A tyrosine in a loop near the N-terminus was the landmark of the site on this bacterial acyltransferase. Around it lay short strands that offered backbone hydrogen bonds and hydrophobic side chains to a 71-residue minibinder. All structures and outcomes here are model predictions, untested by experiment.

Target sequence: MHGAILHVYNFRDLPNAGIQIGKDSLVGEYSVIRGQGGVKIGDRVYTSPYTQIIAVNHVFNDPAKPFVEQGITAEGIIIEDDVWLGAGAVITDGVTVGKGAVVAAGAVVTNDVPPHTVVGGVPARKLKDIDGSSMPDPKPQIYF

Starting binder: HREALVRLEGEGVITVRAASGEDFTVRAKSAEQRQHADGTVTVRATLADTGEVRELDLPKDNPPTLIVENN

Predicted complex (target, then binder):
Amino acid sequence: MHGAILHVYNFRDLPNAGIQIGKDSLVGEYSVIRGQGGVKIGDRVYTSPYTQIIAVNHVFNDPAKPFVEQGITAEGIIIEDDVWLGAGAVITDGVTVGKGAVVAAGAVVTNDVPPHTVVGGVPARKLKDIDGSSMPDPKPQIYF
Amino acid sequence: HREALVRLEGEGVITVRAASGEDFTVRAKSAEQRQHADGTVTVRATLADTGEVRELDLPKDNPPTLIVENN
């Protein structure tokens, strides 16, 4: 199987568990979406291969206990319309990626991404605004 | 248990992998997986070629895995 894996089973009474993927959106091969906190992907969203959209996290703050005994977070993830996720990008629980944003390849997104913004790196930071003020590069350099 | 909904509004190849290891694959123009309050799961796919709706019901405790290819 070369497809993307979509996984949610709500045994914890989570109020928003689920996955929604809008129209004209692509989920790249070998990607994983986990919807325990809810994942909403809008329209015309392109996810490149190997993206990870994981709307769940383990709590591990108490060093006196194994992490499996400390519970989870499940706040959810929103990927708005016209977003492009570069290959190998990771979107973590509680993040909104704003309309028209670009996430560079391999980025780990731990905070919201404003609309029409390019972010990259680990943890991801703003690289530039998408405002139409410059000539587009005909060969993408880090975005995939 | 609470309900959970997976909803796919775009065309793609959808494989439902049952816990028994069997795969059910269709090309769908839309699909929905619904976990019901009793823990059972229903997968519904609207077939891309005919527009017919196919439905698969799975028992609780062994929810299916969805595998999606968008082409």

The binder's first strand paired with target I19 and I21, and its sixth with target A4 and L6. Binder H1, Q35, G39 and P63 met the tyrosine, target Y9. Each design was made from the best so far, called the reference, and compared with it. Swaps always refer to binder residues.

R2D, Q35L and N70Q together scored far below the reference, with no reliable placement on the target. Binder R2 had rested against target D13, where an aspartate might be repelled. Binder Q35 and N70 had hydrogen-bonded to the backbones of target N10 and V27, which a leucine side chain cannot do and a longer amide might do poorly. No single swap could be blamed.

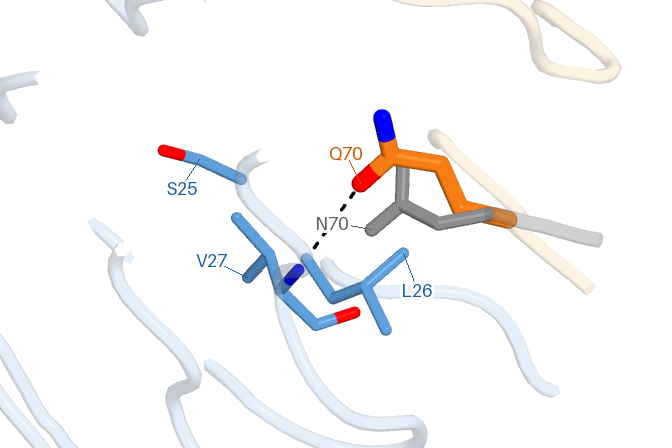
N70Q beside target S25, L26 and V27, with the old side chain gray, the new one orange and target residues blue. Only one of the repeated predictions is pictured each time, with dashes for its possible hydrogen bonds; the text follows the consensus of the predictions, so the two can differ.

A design with L5E, Q35R and I67K fell far below the reference and had no dependable pose. Binder L5 had paired with target I19, Q35 had lain against target Y9 and N10, and I67 against target M1 and G3. Charging all three positions may have disturbed the packing or the strands themselves.

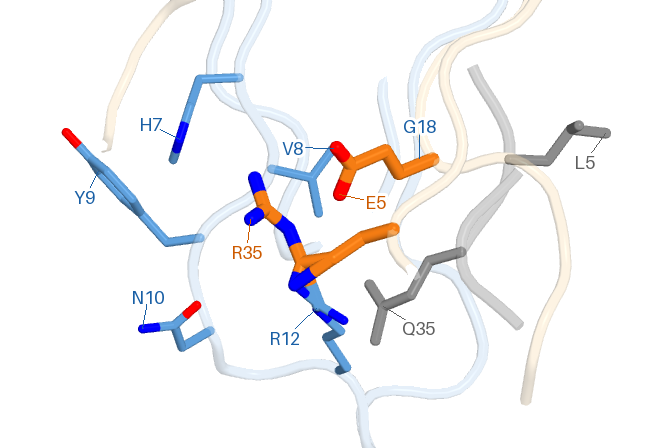
L5E and Q35R near target H7, V8, Y9, N10, R12 and G18.

V68Y, in the sixth strand, scored above the reference. The valine had bonded through its backbone to target A4 and touched target L6. The tyrosine kept both contacts and also reached target I21 and V27, suggesting that its ring covered hydrophobic surface too distant for valine. Binder L66 gained packing on target L6, and R2 on target F11, while H1 left target Y9 and F11. This design became the reference.

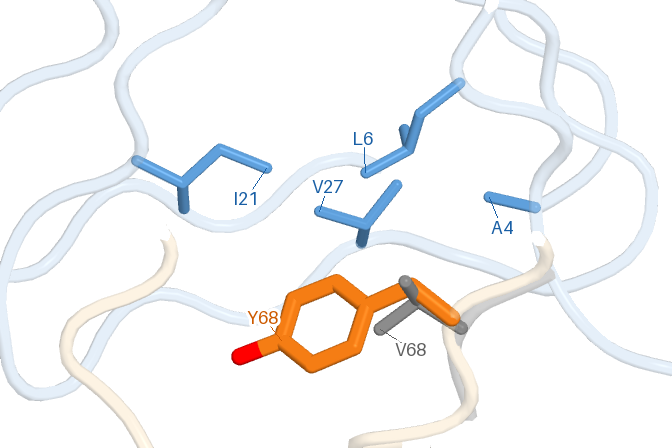
V68Y among target A4, L6, I21 and V27.

With E9M, Q33D and K60E, the design scored far below the reference, and its position became uncertain. Binder E9 had made a backbone bond to target I21 and touched G22. Binder Q33 had only grazed target V8, and K60 had bonded to target Y9 through its backbone. Those contacts did not single out a cause.

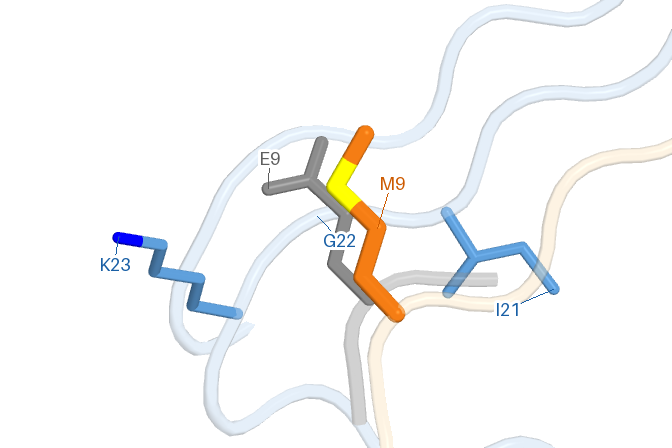
E9M next to target I21, G22 and K23.

L5Y, L8A and L66P put the design far below the reference, without a trustworthy pose. Binder L5 had paired with target I19, and L8 had packed against target L6 and I21, which alanine would struggle to reach. Binder L66 had paired with target L6, and proline lacks the backbone NH used in strand pairing. Any of the three could have contributed.

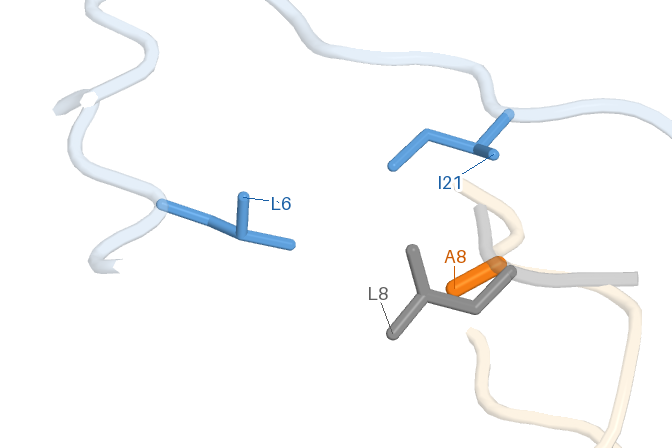
L8A with target L6 and I21, the variant superimposed on the earlier design's pose.

The combination of E9R, G39V and L66K scored far below the reference and yielded no convincing complex. It reversed a charge beside target G22, added bulk where the binder's backbone met target Y9, and put a charge where leucine had touched target L6. These effects could not be separated.

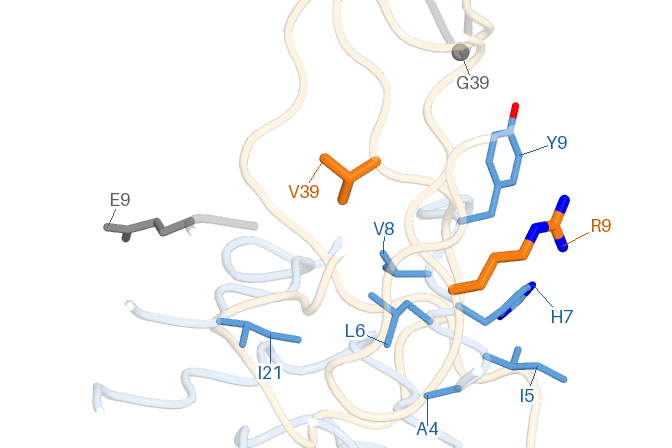
E9R and G39V with target residues A4 to Y9 and I21, the variant superimposed on the earlier design's pose.

L66V alone scored far below the reference. The leucine had met target L6 with both backbone and side chain, whereas the valine design could not be placed reliably. Valine generally suits strands, so the likelier problem was its shorter reach or different branching, either against the target or within the binder.

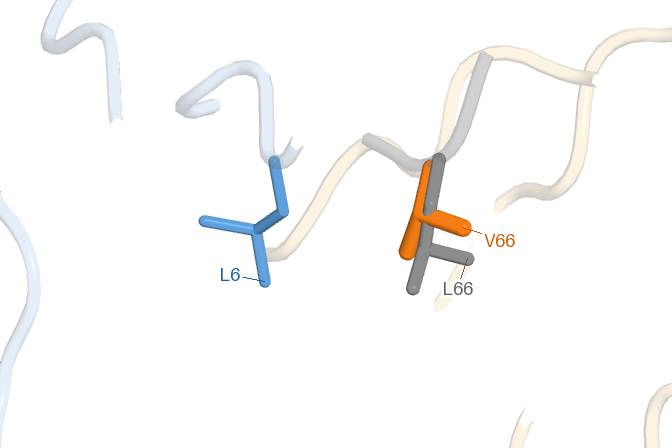
L66V beside target L6.

R2H scored about level with the reference, which was kept. The arginine, in the binder's N-terminal loop, had formed a salt bridge with target D13, packed on target F11 and bonded to its backbone. Histidine instead made a backbone bond to target D13 and lay against D13, L14 and P15. These contacts may have offset the losses, which included binder E3's bond to target N10.

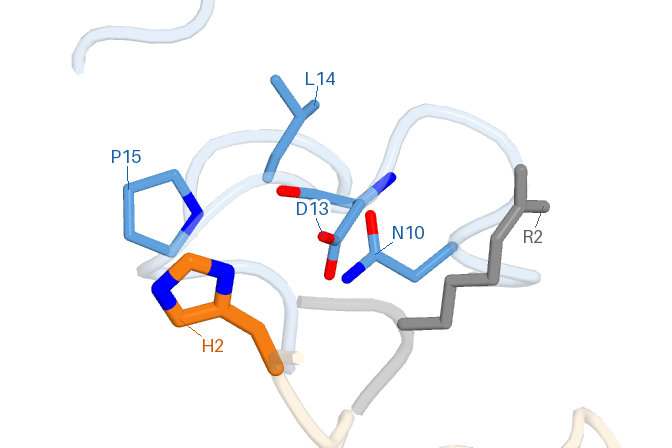
R2H near target N10, D13, L14 and P15, with the old binder superimposed on the new pose.

R2Q came in below the reference. Glutamine gave up the arginine's hold on target F11 and D13 and found no lasting contact of its own. Binder E3 also lost target N10, and binder A4 lost target V8 and A17, although L5 gained packing on A17. The cost seemed to come from loosening this end of the interface with little in return.

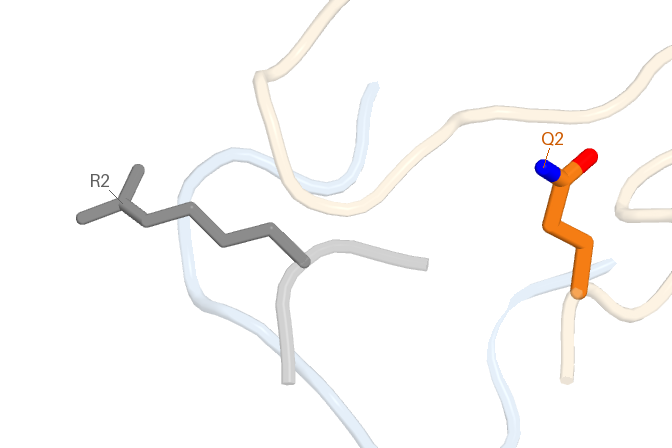
R2Q, with the old binder superimposed on the new pose and no target residue near enough to draw.

R7E, in the first strand, scored below the reference. Both residues made the same backbone bonds to target I19 and I21, but the surroundings shifted. Binder E9 came close to the like-charged target D43, L8 lost target L6, and Q35 lost its bond to target N10. New packing on target V8 and F11 apparently did not compensate.

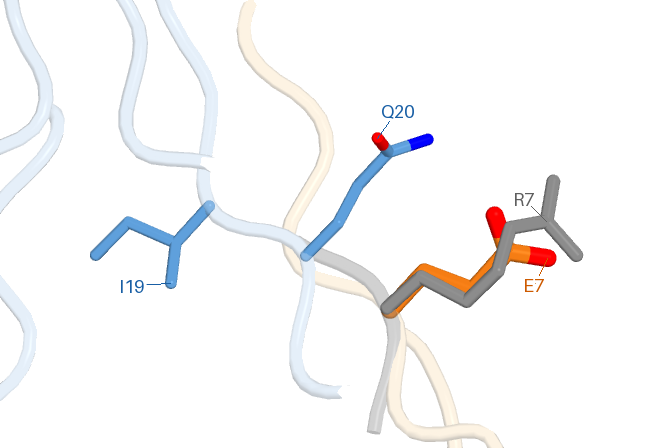
R7E alongside target I19 and Q20.

E9K also scored below the reference. Lysine kept the glutamate's backbone bond to target I21 and its contact with G22, so the local contacts did not explain the drop. A positive charge may have been less welcome near target K23. Farther away, binder T15 lost target M1, while G39 and N70 lost their bonds to target Y9 and S25.

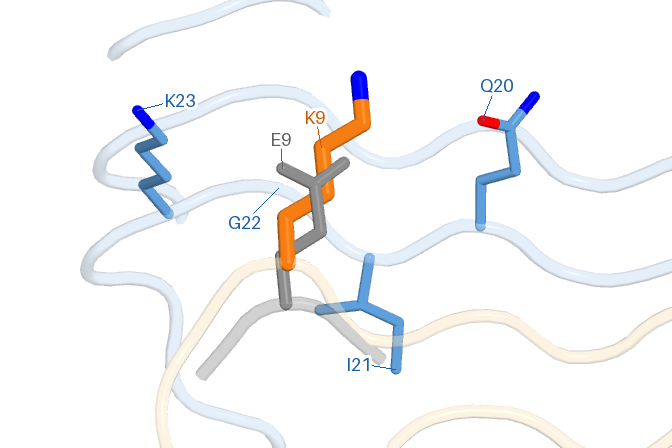
E9K near target Q20, I21, G22 and K23.

E3D, R17V and Y68V gave a design far below the reference, with no credible pose. Binder E3 had made a backbone bond to target N10, R17 had merely brushed target M1, and Y68 had covered target L6, I21 and V27. The starting binder had docked with valine at 68, so that reversal probably did not account for everything.

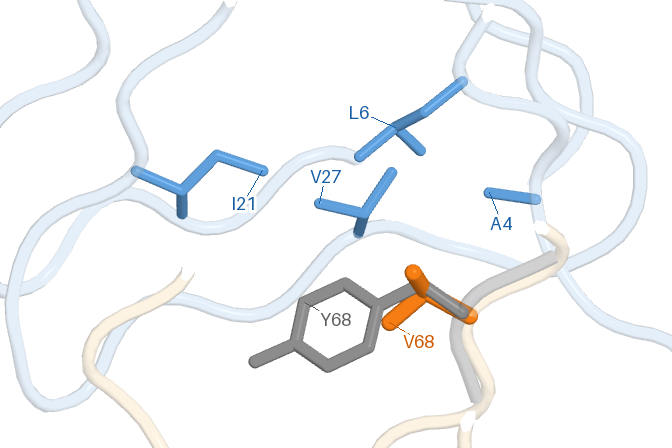
Y68V among target A4, L6, I21 and V27.

V6I scored roughly the same as the reference and was not retained. Binder V6 had touched target I19, and isoleucine added target L6 and V8, while binder R2 lost its packing on target F11. There seemed to be room for another methyl group, but no clear benefit.

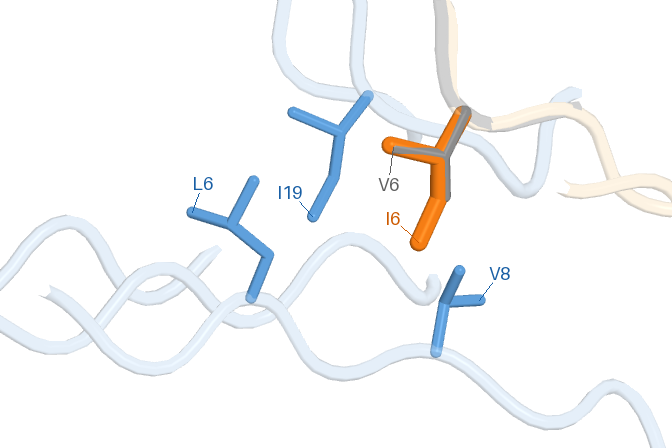
V6I with target L6, V8 and I19.

G39I dropped the design far below the reference. The glycine, in the fourth strand, had made a backbone bond to target Y9, but isoleucine held no stable contact. Binder P64 picked up a bond to Y9, while R2, E3 and A4 all lost contacts. A branched side chain may have prevented the close approach or backbone shape that glycine allowed.

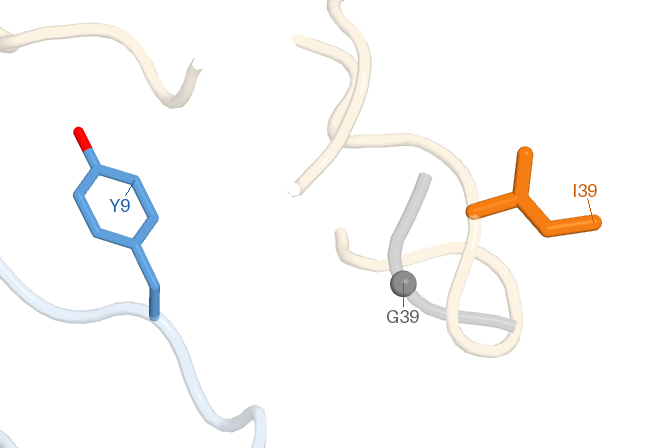
G39I beside target Y9.

E69S scored on a par with the reference, which stayed in place. The glutamate had lain against target G3, and serine only skimmed target H2 and G3. Contacts with target M1, Y9 and V27 lapsed elsewhere without evident cost. This sixth-strand position appeared to need neither length nor charge.

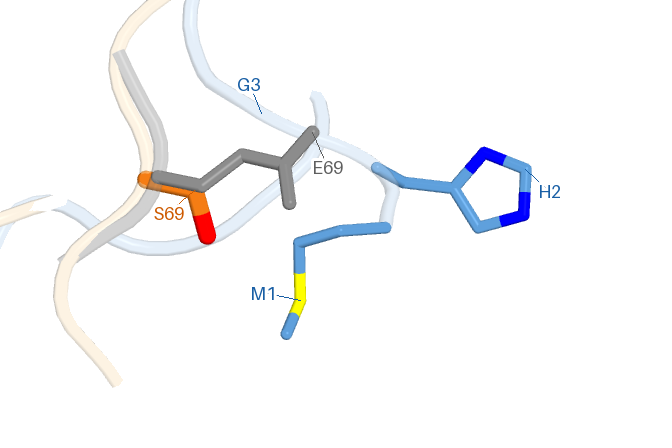
E69S near target M1, H2 and G3.

R2E, E3K and A4S together scored above the reference and were carried forward. Binder E2 had no persistent contact, but K3 took over the salt bridge to target D13, kept the backbone bond to N10 and also packed against it. Binder S4 touched target V8 and A17 as alanine had. Binder L5 gained a backbone bond with target A17, while N71 lost its bond to target V27. Moving the positive charge and extending the strand pairing plausibly helped, though no swap was isolated.

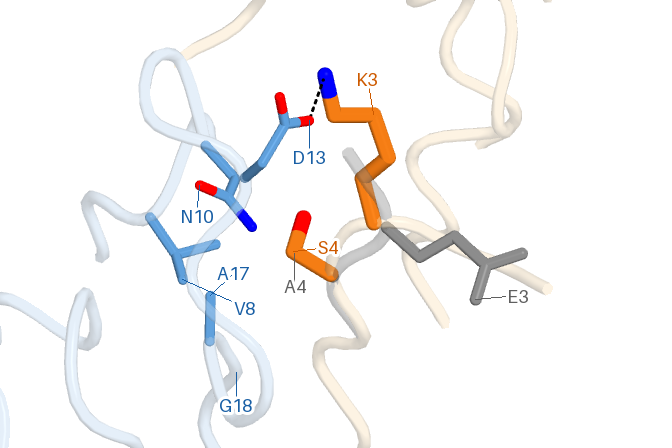
A4S and E3K with target V8, N10, D13, A17 and G18.

That design was the best overall. Carrying R2E, E3K, A4S and V68Y, it scored far above the starting binder and had a confidently predicted interface.

Final binder: HEKSLVRLEGEGVITVRAASGEDFTVRAKSAEQRQHADGTVTVRATLADTGEVRELDLPKDNPPTLIYENN

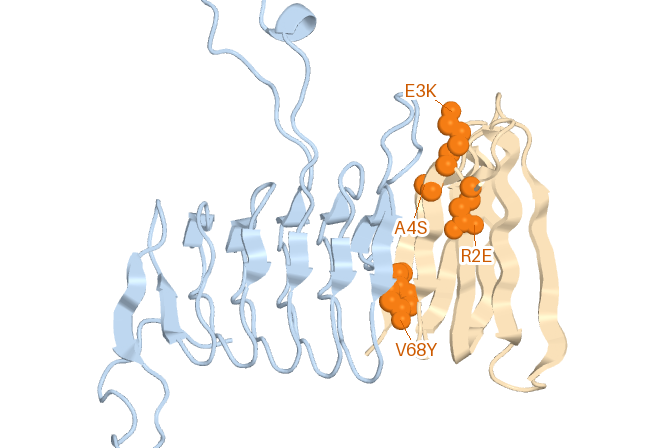
The whole final complex, with the target pale blue, the binder pale orange and side chains changed from the start as orange spheres.

For this target, the predictions favored two stretches of backbone pairing: binder positions 5, 7 and 9 with target A17, I19 and I21, and positions 66 and 68 with target L6 and A4. Between them they favored hydrophobic cover for target L6, I19 and I21, with tyrosine at binder position 68, leucine at 66, and valine or isoleucine at 6. Binder L8, Q35 and N70 also sat in the interface, though none was varied alone. Glycine was preferred at binder position 39, beside target Y9, and the best design met target D13 with a lysine at 3. Position 69 tolerated a small polar residue. The predictions argued against shortening binder L66 to valine, adding bulk at 39, reversing the charge at 7 or 9, and giving up the contact with target D13 without a replacement.